Designing an antibody Fv against sporulation protein YabP

The target is sporulation protein YabP from Bacillota: MEDKIIQILSLENRERLNITGVEKVDNFNDEVVILSTNKGKLTIKGINLTINKLNVDEGKITTNGQINSLIYTENNKEKVGLIKKLFR

The starting Fv, with its heavy chain (HC) and light chain (LC) each numbered sequentially: VH: QVQLVQSGAEVKKPGSSVKVSCKASGGTLSNLYIGWVRQAPGQGLEWVGSVDPISGTTNYARKFQGRVTITADKSSNIAYMELTSLRFEDTAVYYCARVNKITLENKGGLYFLLLPVWGQGTTVTVSS VL: QSALTQPPSASGSPGQSVTISCTGTYNDVGNGLVVSWYQQHAGKVPKLMIFEDGFRYSGVPDRFSGSKSGNTASLTVSGLQAEDEADYYCSSTLPGTDTVVFGGGTKLTVL

Every structure and every effect on binding described here is predicted by computation, not measured.

Problem: HC T103 makes backbone hydrogen bonds with target N52 and L54, and LC F55 rests against target V25 and V56. What does HC T103E with LC F55V do?

Solution: The design ranks about the same, so the starting design stays. HC E103 keeps the backbone bonds and adds contact with target K53, while LC V55 holds target V25 but loses V56. Gains and losses may cancel.

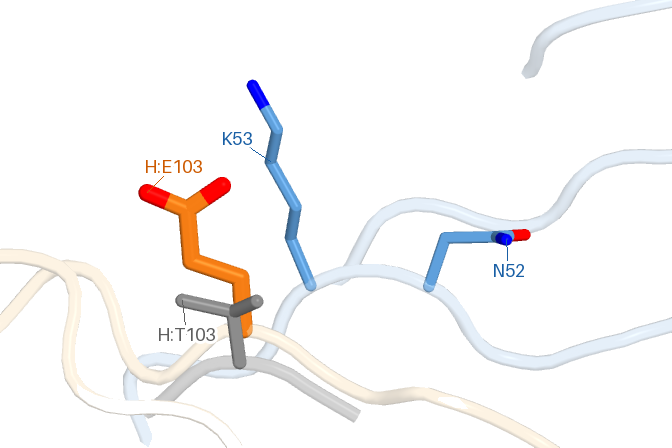
HC T103E beside target N52 and K53, with the old side chain gray, the new one orange and target residues blue. Throughout, dashed lines are the polar contacts of just the one model drawn; the discussion ignores those that don't recur across predictions.

Problem: HC N100 touches target T50 and hydrogen-bonds to the backbone of target I51. How does HC N100D fare?

Solution: It ranks lower, and the complex cannot be modelled reliably. Aspartate lacks the amide hydrogens of asparagine, so it probably cannot keep that bond.

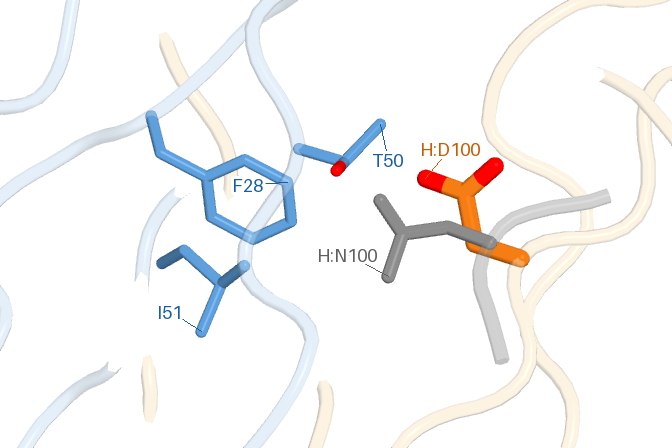
HC N100D with target F28, T50 and I51.

Problem: HC L29, in CDR-H1, has no consistent contact with the target. Does HC L29F matter?

Solution: The rank is essentially unchanged, and the substitution is not kept. Nearby HC L32 gains contact with target T50, but HC F29 stays out of the interface, which may explain the result.

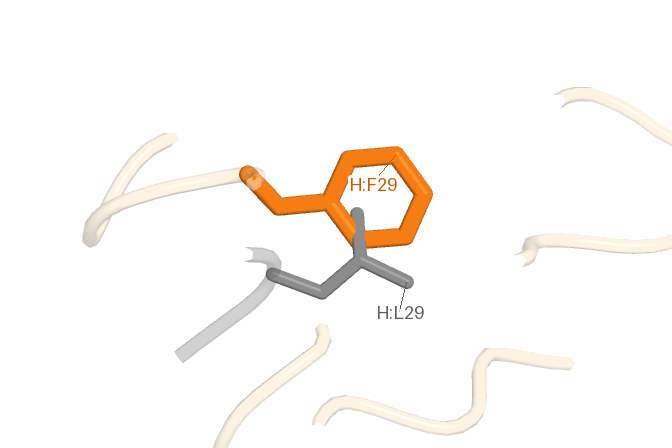
HC L29F, with the old binder laid onto the new pose and no target residue close enough to draw.

Problem: HC K101 only grazes target I51 and N52, while HC T103 pairs with the backbone of target N52 and L54. What follows from HC K101T/T103I?

Solution: A lower rank follows, with no dependable pose. The pair may disturb the shape of CDR-H3, but neither substitution can be singled out.

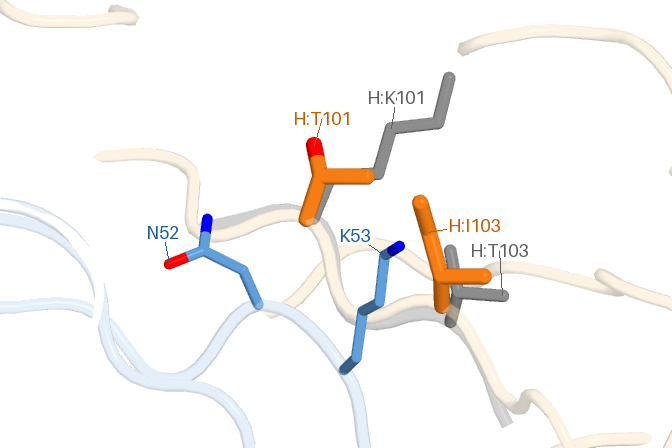
HC K101T/T103I near target N52 and K53.

Problem: HC N106 touches target N55 and hydrogen-bonds to target D57, while LC G54 makes no lasting contact. What about HC N106D with LC G54L?

Solution: This design ranks higher and becomes the best design so far. HC D106 hydrogen-bonds to the backbone of target V56 and D57. LC L54 pairs with the backbone of target V25 and touches target V56. A carboxylate readily accepts bonds from backbone amides, and the gains plausibly outweigh both the like charge of target D57 and a lost salt bridge between HC E105 and target K53. Either substitution, or both, could be responsible.

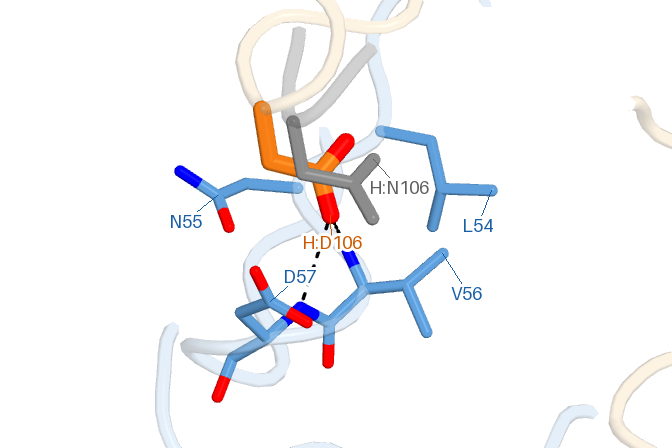
HC N106D with target L54, N55, V56 and D57.

Problem: HC L104 lies against target L54. LC S58 hydrogen-bonds to target N27 and N29 and pairs with the backbone of target F28. How does HC L104D with LC S58F compare?

Solution: It ranks far lower and yields no trustworthy pose. A charge beside a leucine and a bulky ring in a small polar site could each be costly.

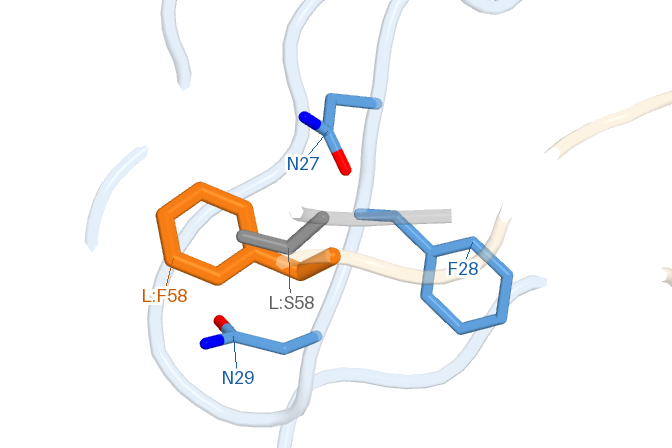
LC S58F with target N27, F28 and N29.

Problem: LC G96, in CDR-L3, does not consistently reach the target. What does LC G96S change?

Solution: The design ranks higher, and the substitution is carried forward. The serine makes no stable contact either. Elsewhere, LC F51 gains target L54 and HC T103 loses target K53, but these changes do not clearly explain the improvement.

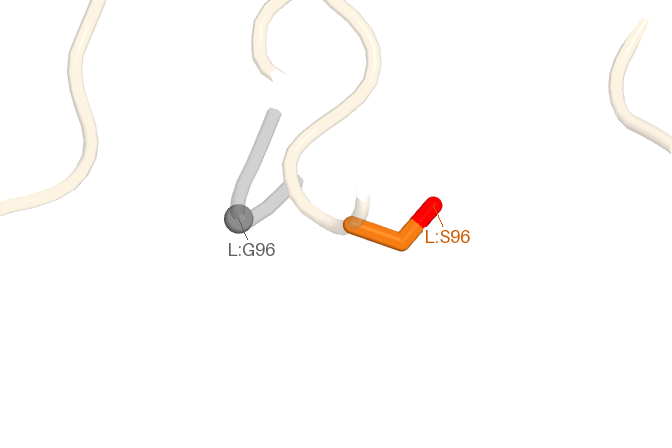
LC G96S, with no target residue close enough to draw.

Problem: HC D52, in CDR-H2, has no regular target partner, while HC D106 bonds to the backbone of target V56 and D57. Where does HC D52V/D106N land?

Solution: It ranks much lower than the best design so far. HC N106 hydrogen-bonds to target D57 but loses the two backbone bonds and the contact with target V56. That loss is a likely cause, though HC V52, still outside the interface, could act indirectly.

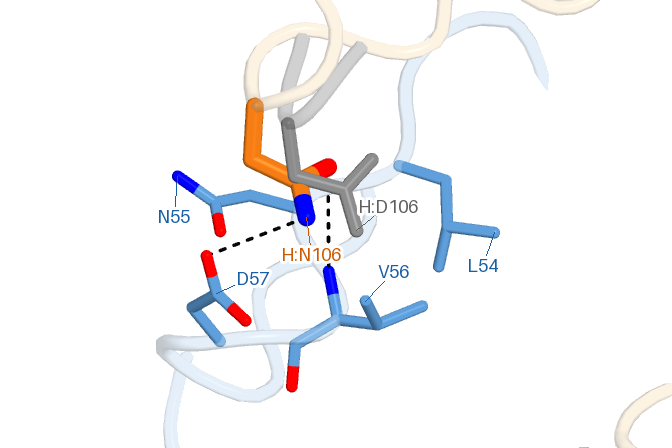
HC D106N with target L54, N55, V56 and D57.

Problem: HC T103 still pairs with the backbone of target N52 and L54. What does HC T103E do alone on the best design so far?

Solution: This time the design ranks far lower. HC E103 again keeps its backbone bonds and touches target K53, but LC L54 loses its bond to target V25, and LC F51 moves from target L54 to F28. Given the earlier neutral result, the effect seems to depend on the surrounding sequence.

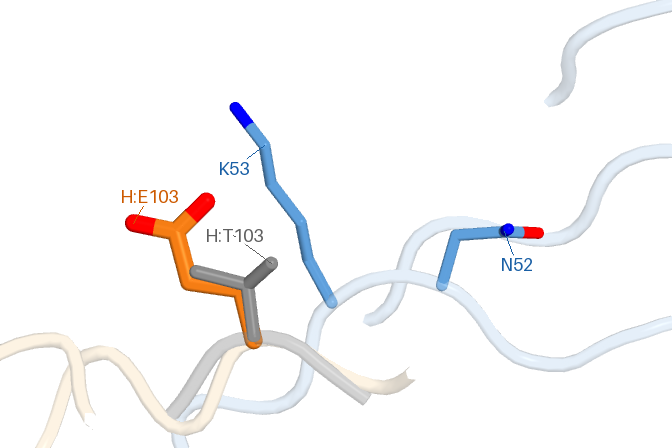
HC T103E with target N52 and K53.

Problem: HC D52 remains without a target partner, and HC D106 holds the backbone of target V56 and D57. How does HC D52I/D106S do?

Solution: Its rank is far lower. HC I52 makes no lasting contact, and HC S106 touches target N55 and D57 without hydrogen bonds. This again suggests that the aspartate matters, although HC position 52 changes in both tests.

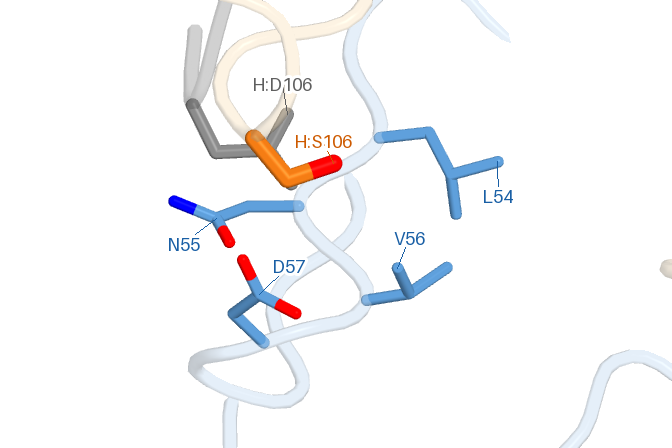
HC D106S with target L54, N55, V56 and D57.

Problem: HC T103 pairs with the backbone of target N52 and L54. HC E105 also pairs with target L54 and lies along target K53. What comes of HC T103A/E105R?

Solution: The design ranks far lower, and its placement on the target is uncertain. Arginine may be repelled by target K53, and alanine favors an extended strand less than threonine does.

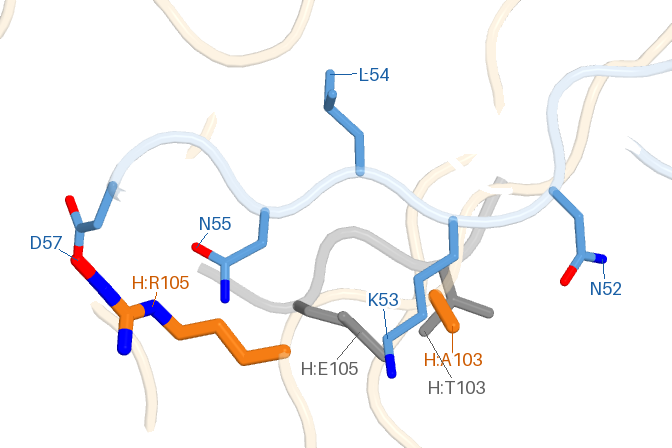
HC T103A/E105R with target N52, K53, L54, N55 and D57.

Problem: The framework residue LC F51 sits against target L54. What is the effect of LC F51W?

Solution: It ranks lower. Tryptophan reaches target V25, F28 and I51, but LC L54 loses its backbone bond to target V25 and LC F55 loses target I51. The larger ring appears to crowd out its neighbors.

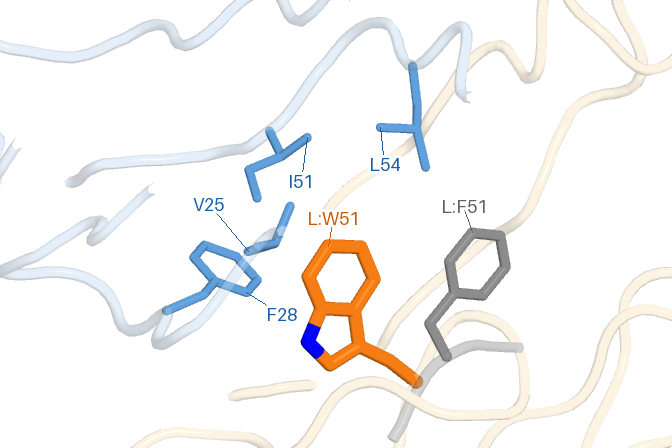
LC F51W with target V25, F28, I51 and L54.

Problem: HC N100 contacts target T50 and bonds to the backbone of target I51. How does HC N100V rank?

Solution: Far lower. Valine touches target F28 instead and gives up both original contacts. Neither valine nor aspartate offers a side-chain hydrogen bond donor, which suggests that this position needs one.

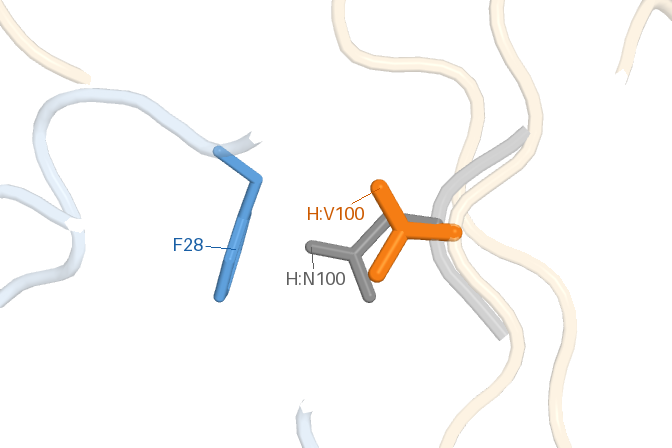
HC N100V near target F28, with the old binder laid onto the new pose.

Problem: HC S30 just brushes target N48, and HC L114 now has no persistent contact. What happens with HC S30R/L114I?

Solution: The design ranks much lower, and the binder shifts on the target. HC R30 grazes target I47 and HC I114 meets target F28, while HC E105 loses target K53 and its backbone bond to target L54. The disrupted CDR-H3 pairing is a plausible cause.

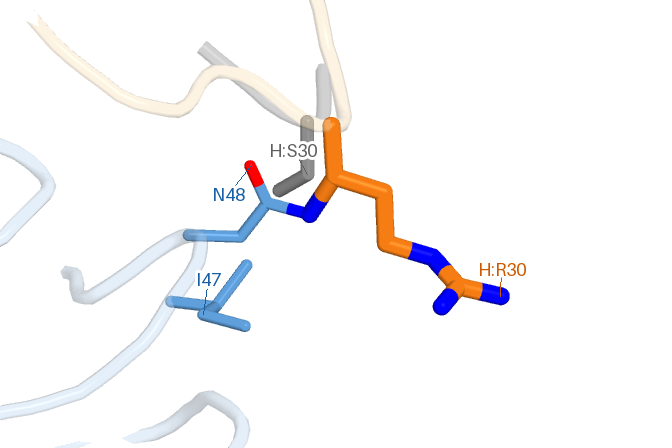
HC S30R near target I47 and N48, with the old binder laid onto the new pose.

Problem: HC D106 bonds to the backbone of target V56 and D57. LC L54 pairs with target V25 and now touches target L54. What does HC D106N with LC L54N give?

Solution: It gives a far lower rank. HC N106 bonds to target D57 but lacks the backbone bonds, and LC N54 loses its hold on the target. Both losses may contribute.

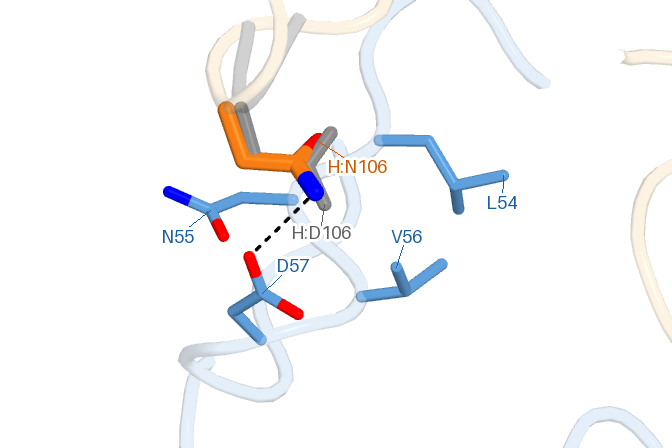
HC D106N beside target L54, N55, V56 and D57.

Problem: HC E105 lies along target K53 and pairs with the backbone of target L54. How does HC E105D, with the same charge and one carbon fewer, compare?

Solution: It ranks far lower. HC D105 only skims target K53 and N55, and the backbone bond is gone. HC D106 leaves target N55 and V56 and forms a salt bridge with target K53. Charge alone is apparently not enough to keep this stretch aligned.

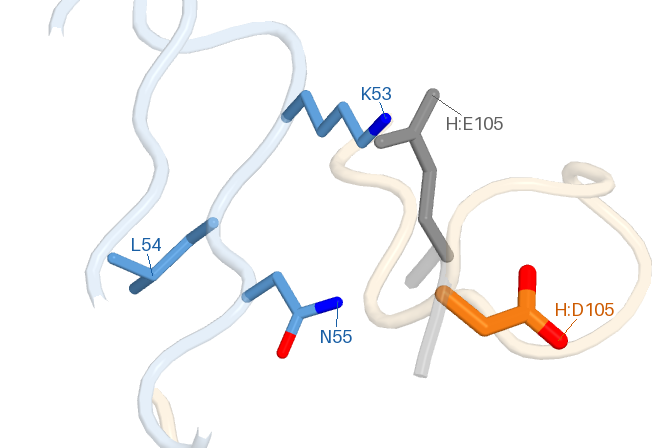
HC E105D with target K53, L54 and N55.

Problem: LC L33, in CDR-L1, makes no stable contact, while LC F55 covers target V25, I51 and L54. What does LC L33I/F55V do?

Solution: The design ranks higher, and both substitutions are kept. LC V55 fits against target V25, F28 and I51, HC I102 gains target I51 and L54, and LC I33 stays off the target. The smaller valine may let both chains settle onto this hydrophobic patch, but LC F55V is never tested alone, and its earlier pairing is neutral.

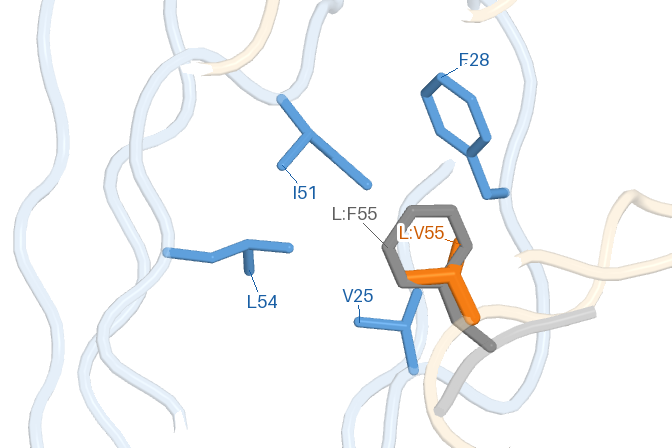
LC F55V with target V25, F28, I51 and L54.

The best design overall carries HC N106D and LC L33I/G54L/F55V/G96S. It ranks far higher than the start, and its interface is predicted with confidence.

Its sequence is: VH: QVQLVQSGAEVKKPGSSVKVSCKASGGTLSNLYIGWVRQAPGQGLEWVGSVDPISGTTNYARKFQGRVTITADKSSNIAYMELTSLRFEDTAVYYCARVNKITLEDKGGLYFLLLPVWGQGTTVTVSS VL: QSALTQPPSASGSPGQSVTISCTGTYNDVGNGIVVSWYQQHAGKVPKLMIFEDLVRYSGVPDRFSGSKSGNTASLTVSGLQAEDEADYYCSSTLPSTDTVVFGGGTKLTVL

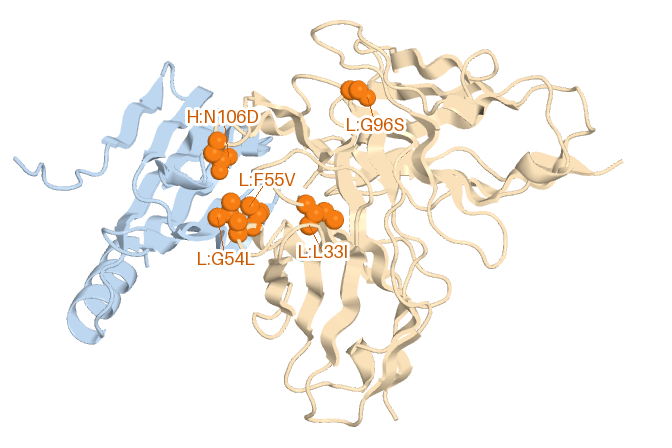
The final complex, with the target pale blue, the binder pale orange and the side chains that differ from the start as orange spheres.

The predictions favor a binder that pairs its backbone with two target strands and covers their hydrophobic side chains. Along target T50 to D57, CDR-H3 does best with an amide at HC N100, hydrophobic side chains at HC I102 and L104, backbone pairing through HC T103 and E105, and a carboxylate at HC D106 for the backbone of target V56 and D57.

Along target K24 to N29, the favored CDR-L2 has LC D53 in a salt bridge with target K24, backbone pairing through LC L54, R56 and S58, and a small polar side chain at LC S58. Aliphatic LC L54 and V55 and aromatic LC F51 and Y57 cover target V25, F28, I51 and L54. Serine is also favored over glycine at LC position 96, for reasons the contacts leave open.

The predictions argue against removing the amide at HC position 100, shortening HC E105, enlarging LC F51, or putting glutamate at HC position 103 in the improved background. On the evidence of paired substitutions only, they also disfavor replacing HC D106 or making HC L104 or LC L54 polar. Extra side-chain contact generally does not appear to repay a lost hydrogen bond to the target's backbone.